Designing an antibody Fv against a cyanobacterial transposase domain

The target is a putative transposase helix-turn-helix domain-containing protein from Cyanophyceae: MAKHAGYARFVFNWGLHLWRSAYEEGLKPNINSIKKVFTHYVKPQYPWMSELSSKVYQYAFINLGDAFKRFFKGISSYPII

The starting Fv, with each chain numbered sequentially: VH: EVQLVQSGAELKKPGESLKISCKASGYSFTKYAIVWVRQMPGEGLEWMGSIYPSDSDTRYSLSFEGRVTFSVDKSTTTAYLQWSSLKVSDSAIYYCARLLNLAGYVFVLNPWGQGTLVTVSS VL: DIVMTQSPSSLSASVGDRVTITCRASQSLDYPPNWYQQKPGKAPKVLIYAADTLTSGIPSRFSGSGSGSHFTLTISSLQPEDFATYYCQEHSRSGTITFGQGTKVEIK

Predicted complex (target, then binder):
Amino acid sequence: MAKHAGYARFVFNWGLHLWRSAYEEGLKPNINSIKKVFTHYVKPQYPWMSELSSKVYQYAFINLGDAFKRFFKGISSYPII
Amino acid sequence: EVQLVQSGAELKKPGESLKISCKASGYSFTKYAIVWVRQMPGEGLEWMGSIYPSDSDTRYSLSFEGRVTFSVDKSTTTAYLQWSSLKVSDSAIYYCARLLNLAGYVFVLNPWGQGTLVTVSS
Amino acid sequence: DIVMTQSPSSLSASVGDRVTITCRASQSLDYPPNWYQQKPGKAPKVLIYAADTLTSGIPSRFSGSGSGSHFTLTISSLQPEDFATYYCQEHSRSGTITFGQGTKVEIK
Repeated sequence: MAKHAGYARFVFNWGLHLWRSAYEEGLKPNINSIKKVFTHYVKPQYPWMSELSSKVYQYAFINLGDAFKRFFKGISSYPII
Repeated sequence: EVQLVQSGAELKKPGESLKISCKASGYSFTKYAIVWVRQMPGEGLEWMGSIYPSDSDTRYSLSFEGRVTFSVDKSTTTAYLQWSSLKVSDSAIYYCARLLNLAGYVFVLNPWGQGTLVTVSS
Repeated sequence: DIVMTQSPSSLSASVGDRVTITCRASQSLDYPPNWYQQKPGKAPKVLIYAADTLTSGIPSRFSGSGSGSHFTLTISSLQPEDFATYYCQEHSRSGTITFGQGTKVEIK
């Protein structure tokens, strides 16, 4: 519902922000590693995230990964918020 | 290309003052902290402290507080490490490094300066 | 303050060996740690950031893993150029930084 949509948007935007920041600083970003940073270090700091389905953030990372796959294949523009 | 270029080796006597530099280029100098790291001969890496160039906010490790001073010059994008009175035990290699803050959750030192050898002997 | 304990402190291994270095934090870390490689006479360089992500130009024989307070660096097949000292490093929420004591890897 509205909470799930806001959560999905937050996770997608946060993951994109970390990916972009790493890329801009000459580090090799990795979506699976960013997901682990989220689950191990970000999510525990926000108890309300544990009240929502884990599929929400999992789909957010799937969607982020798919957006980058299309971008690197030249099918779509760079992912944006 | 992001670079940190440190000043050259120093040969000093106990009691002398010293200021060494770390010139940053290739990025927005105020975006990330500069960290100073000591490596004594044959020893590991030891965090001395961090300075945030935007407001000169400084964090010293307990081992170094009161013993060194960090400063920055935003106009020359240069960080400085200085001693008012060197001791023989200050003989070491001193590195500067840029502390990346990626999305508030990933903190990594990249790049490092080449190091400045400081030798203090009577 | 967080203590980062690396083991072993040194090791000798042959080319082609699998090498594992561990880093244990005195408490669960709030941020993912990093691994640095330092060759004799050179500045350290970041090898792995965010616990498990290789930096650009680092060979795939290097890998990182772990979470909480226990982290590992693995070299799957040791090469002569891997002769170096390896450091783990954490960054606390209070802004302090702690390195492990280092692991010196020597080629037999």

All structures and binding effects here come from computation, not from laboratory tests.

Problem: Is complex formation favoured or disfavoured by heavy p.Tyr105Arg and p.Val108Lys with light p.Ser56Gly?

Solution: Strongly disfavoured in the prediction, with no reliable pose. Heavy Tyr105 normally nestles against target Trp14, Tyr41 and Val42, a greasy patch that probably suits arginine poorly, though any of the changes could be responsible. The starting design remains the parent.

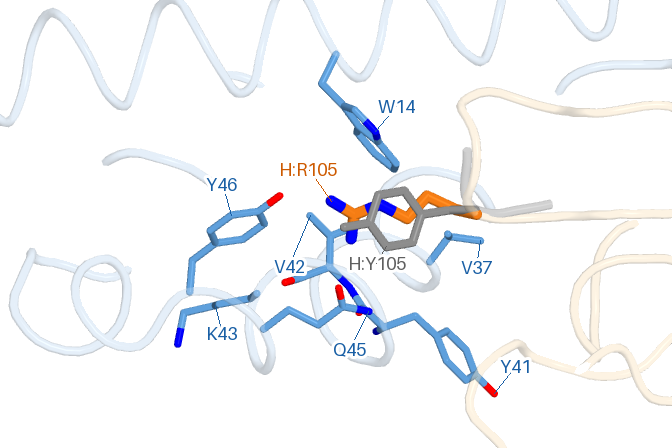
Heavy p.Tyr105Arg overlaid on the parent's pose near target Trp14, Tyr41 and Val42, with the old side chain gray, the new orange and the target blue. In every panel, a dashed line is a polar contact in that particular model; the description keeps to bonds found in a majority of the models.

Problem: Is heavy p.Tyr105Phe with light p.Asp30Thr, p.Ala51Val and p.Asp52Glu worth making?

Solution: Probably, yes; a gain in binding is predicted. Heavy Phe105 gives up tyrosine's hydrogen bond to target Gln45 but keeps the hydrophobic patch and reaches target Tyr46. The light Thr30 backbone now bonds to target Gln45, light Val51 meets target Tyr41, and the longer light Glu52 adds packing while keeping its bonds to target Ser33 and Lys36. Heavy Lys31 and Tyr32 lose their hold on target Glu25. The changes cannot be credited separately, and together form the new parent.

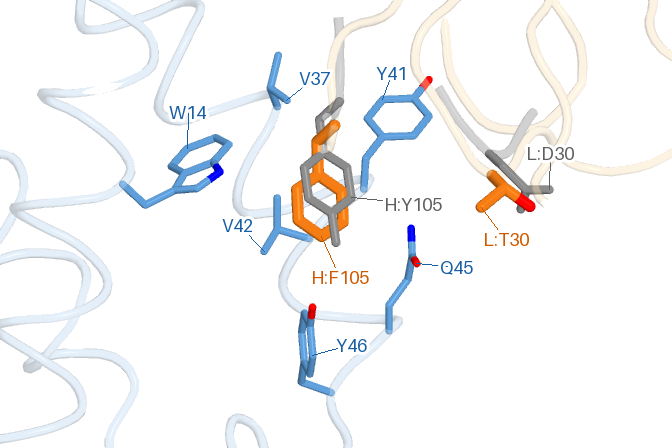
Heavy p.Tyr105Phe and light p.Asp30Thr near target Trp14, Tyr41, Gln45 and Tyr46.

Problem: Do heavy p.Tyr32Ala and p.Leu102Pro with light p.Val51Phe make the association less stable?

Solution: Yes, far less stable in the prediction, which yields no dependable complex. Heavy Leu102 lies against target Leu18, Ser21 and Ala22. Proline may shorten that reach and distort the loop, but it is not tested alone. The parent stays.

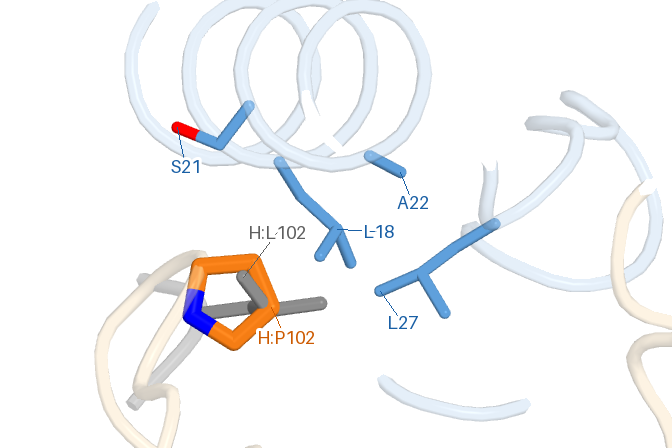
Heavy p.Leu102Pro near target Leu18, Ser21 and Ala22.

Problem: Does heavy p.Arg98Lys with light p.Tyr31Leu and p.His91Lys reduce affinity?

Solution: No, it raises predicted affinity. Heavy Lys98 keeps the positive charge and the salt bridge to target Glu25, while the light changes make little or no contact. Heavy Tyr32 regains its hydrogen bond to target Glu25, and heavy Leu100 settles against target Leu27, suggesting better seating. This round supplies the new parent.

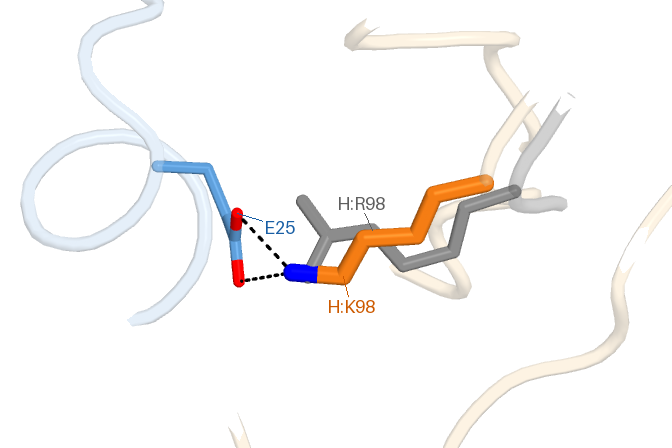
Heavy p.Arg98Lys beside target Glu25.

Problem: Explain whether light p.Val51Trp gains or loses affinity compared with the parent.

Solution: It loses predicted affinity. Valine rests on target Tyr41, whereas tryptophan also spreads over target Lys36, Val37 and His40. However, light Glu52 loses target Ser33 and light Pro32 loses target Val37, so the bulky ring seems to displace useful neighbours. Valine stays.

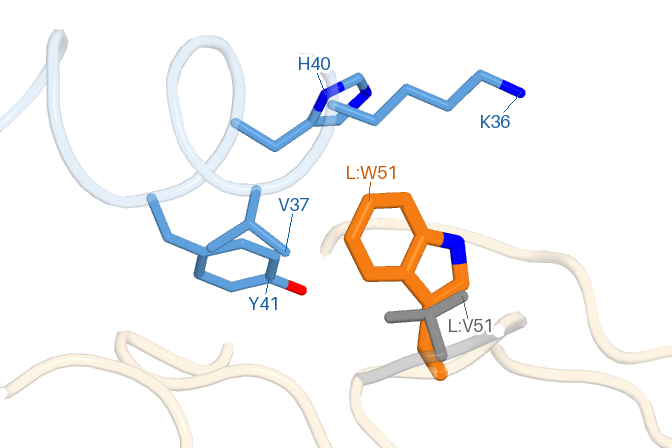
Light p.Val51Trp near target Lys36, Val37, His40 and Tyr41.

Problem: Should I worry that light p.Thr55Trp might wreck binding?

Solution: Yes, binding is predicted to worsen sharply. Either side chain touches target Leu27, but with tryptophan, heavy Leu100 loses that residue and heavy Ala103 loses its packing and backbone hydrogen bond with target Trp14. The ring probably crowds the heavy CDR-H3 loop out of position. Threonine stays.

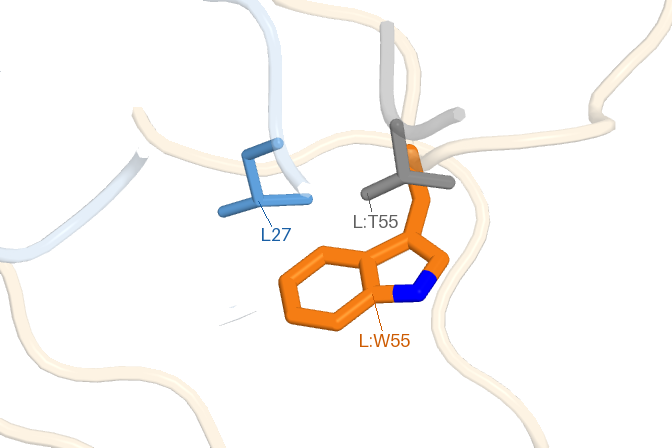
Light p.Thr55Trp beside target Leu27.

Problem: Is complex formation favoured or disfavoured by heavy p.Leu102Ile with light p.Val51Ile and p.Thr53Asn?

Solution: Strongly disfavoured, with no convincing pose predicted. These modest swaps affect contacts with the target's Leu18 helix, Tyr41 and Ser33, respectively. Shape may matter as much as chemical class, but the culprit is unknown. The parent is kept.

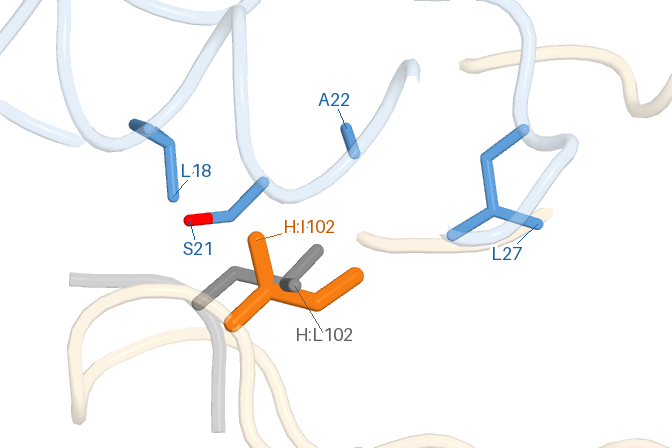
Heavy p.Leu102Ile near target Leu18, Ser21 and Ala22.

Problem: Is heavy p.Val106Ile worth a try?

Solution: Probably not; binding is predicted to fall. Isoleucine touches target Leu18 and Val37 just as valine does, while heavy Ala103 slips off target His17. The extra methyl group may overfill a snug site, so valine remains.

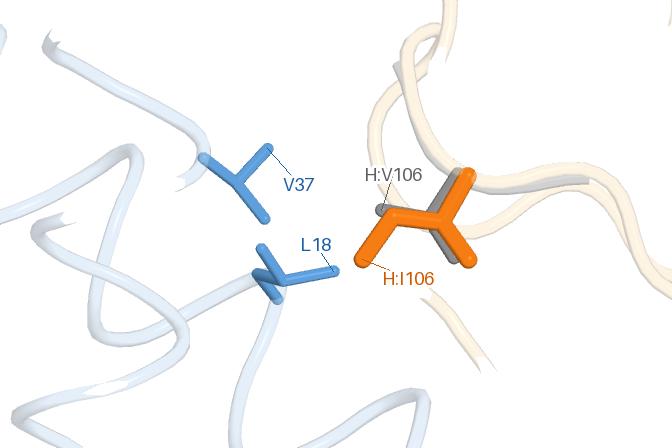
Heavy p.Val106Ile near target Leu18 and Val37.

Problem: Does heavy p.Asp55Asn make the association less stable?

Solution: No, the modelled association becomes more stable, and this variant becomes the parent. The change removes a negative charge from CDR-H2, but neither residue holds a contact with the target, and light Val51 loosens from target Tyr41. The contacts do not explain the gain.

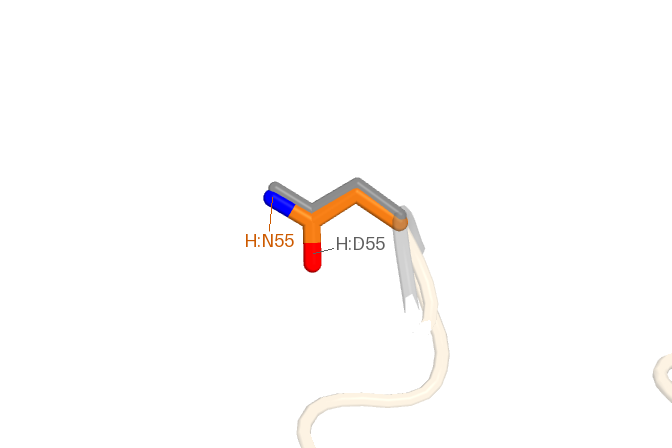
Heavy p.Asp55Asn, with no target residue close enough to draw.

Problem: Does heavy p.Leu102Trp with light p.Leu31Ile and p.Val51Ser reduce affinity?

Solution: Yes, predicted affinity drops steeply and the pose becomes uncertain. Both light positions only graze target Tyr41 in the parent, so suspicion falls, without proof, on fitting tryptophan into heavy Leu102's place against the target helix. Nothing carries forward.

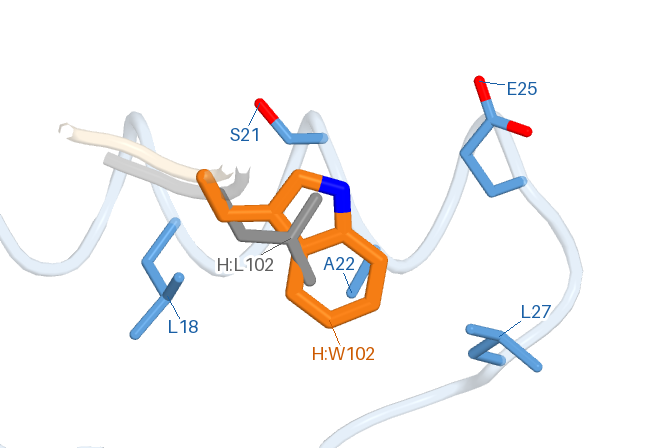
Heavy p.Leu102Trp near target Leu18, Ser21 and Ala22.

Problem: Explain whether heavy p.Leu102Met and p.Phe105Met with light p.Leu54Phe and p.Arg93His gain or lose affinity.

Solution: The variant loses predicted affinity. Heavy Met102 trades target Leu18 for Leu27, and heavy Met105 gains target Val37 but leaves Gln45 and Tyr46. Both light positions lose faint contacts, and heavy Ala103 lets go of target Trp14. Flexible methionines may anchor the loop less well, though neither is isolated. The parent stands.

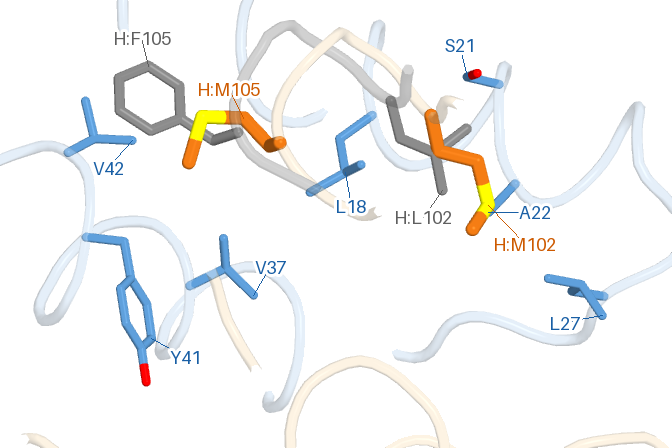
Heavy p.Phe105Met and p.Leu102Met near target Leu18, Leu27, Val37 and Tyr41.

Problem: Should I worry about light p.Ser56Ile?

Solution: No, it seems to leave predicted binding alone. Serine's hydrogen bond to the target Gly26 backbone gives way to packing along target Gly26, Leu27 and Lys28, apparently an even trade. The parent keeps serine.

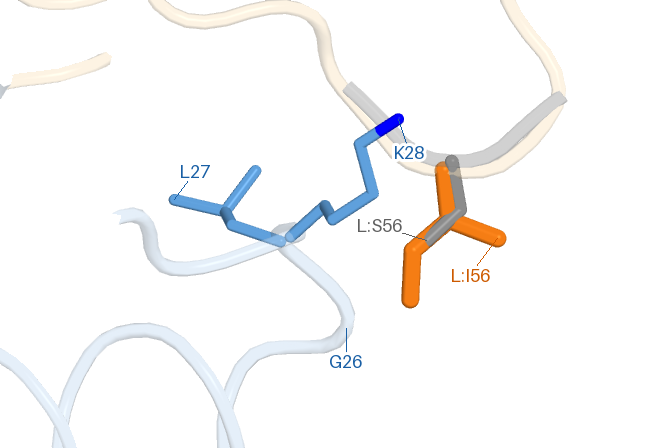
Light p.Ser56Ile near target Gly26, Leu27 and Lys28.

Problem: Is complex formation favoured or disfavoured by heavy p.Leu100Pro?

Solution: Neither; the prediction is about the same. Proline keeps target Glu25 but loses Leu27. A new salt bridge from heavy Lys31 to target Glu24 and a hydrogen bond from heavy Asn110 to the target Glu25 backbone may compensate. Leucine is retained.

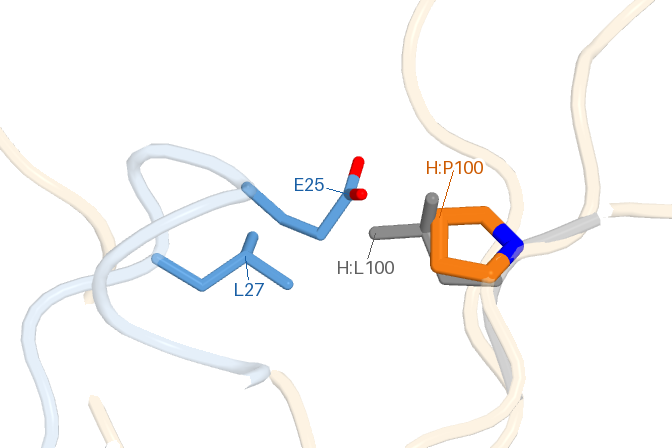
Heavy p.Leu100Pro near target Glu25 and Leu27.

Problem: Are heavy p.Ala103Val and p.Val108Trp with light p.Tyr49Asp worth making?

Solution: Probably not; predicted binding falls greatly, leaving no trustworthy pose. Heavy Ala103 fits against target Trp14, His17 and Leu18, while light Tyr49 covers target Leu27 and bonds to its backbone. Added heavy-chain bulk or the lost ring could each hurt. The parent is unchanged.

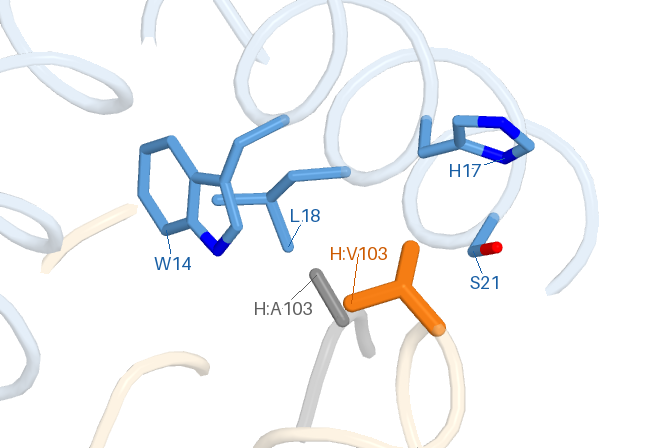
Heavy p.Ala103Val near target Trp14, His17 and Leu18.

Problem: Does heavy p.Val108Asn make the association less stable?

Solution: Yes, much less stable in the model, although valine only brushes target Leu27. Asparagine loses that touch and CDR-H3 contacts shift: heavy Leu100 leaves target Leu27, heavy Leu102 leaves target Leu18, and the heavy Ala103 backbone bond moves from target Trp14 to Ser21. Valine, which stays, probably supports the loop's shape.

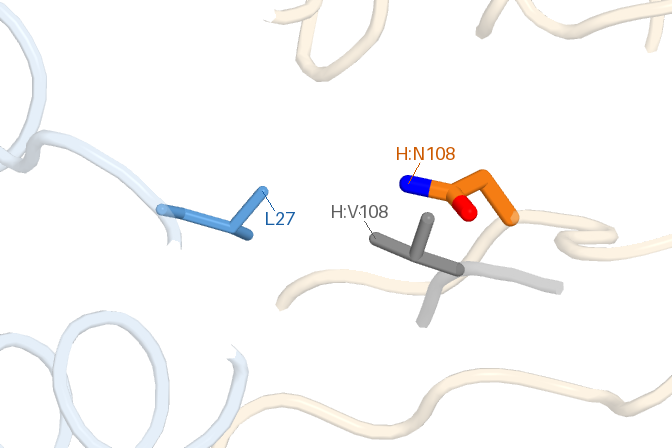
Heavy p.Val108Asn near target Leu27.

Problem: Does heavy p.Ala103Val with light p.Pro32Val and p.Tyr49Arg reduce affinity?

Solution: Yes, the predicted reduction is large. Both valines preserve their positions' packing partners, but heavy 103 loses its backbone bond to target Trp14, and light Arg49 no longer holds target Leu27. Heavy Phe105 also loses target Trp14 and Tyr46. Blame cannot be divided, and the parent stays.

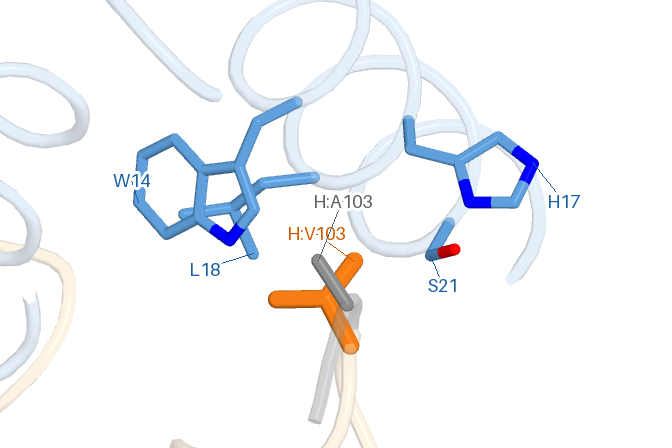
Heavy p.Ala103Val beside target Trp14, His17, Leu18 and Ser21.

The best design comes from round 9 and is predicted to bind far better than the start, with a confident interface. It carries heavy p.Asp55Asn, p.Arg98Lys and p.Tyr105Phe, plus light p.Asp30Thr, p.Tyr31Leu, p.Ala51Val, p.Asp52Glu and p.His91Lys.

Its sequence: VH: EVQLVQSGAELKKPGESLKISCKASGYSFTKYAIVWVRQMPGEGLEWMGSIYPSNSDTRYSLSFEGRVTFSVDKSTTTAYLQWSSLKVSDSAIYYCAKLLNLAGFVFVLNPWGQGTLVTVSS VL: DIVMTQSPSSLSASVGDRVTITCRASQSLTLPPNWYQQKPGKAPKVLIYAVETLTSGIPSRFSGSGSGSHFTLTISSLQPEDFATYYCQEKSRSGTITFGQGTKVEIK

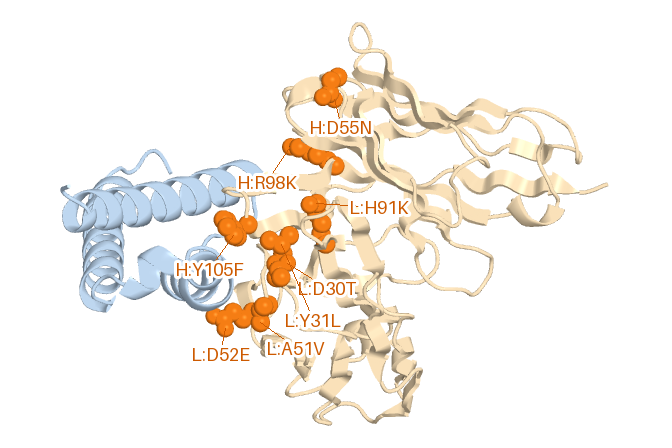
The final complex, with the target pale blue, the binder pale orange and changed side chains as orange spheres.

The predictions favour a closely fitted hydrophobic CDR-H3: heavy Leu102, small Ala103 and Val106 around target Leu18, aromatic Phe105 against target Trp14 and Tyr41, and Val108 in support. Around this core, they favour a positive charge at heavy 98 for target Glu25, an acid at light 52 for target Ser33 and Lys36, and light Tyr49 and compact Thr55 on target Leu27. Heavy 100 tolerates proline, and light 56 isoleucine. They disfavour tryptophan at light 51 or 55, extra bulk at heavy 106 and polar asparagine at heavy 108, and extra contacts bring no predicted benefit when they unsettle the core.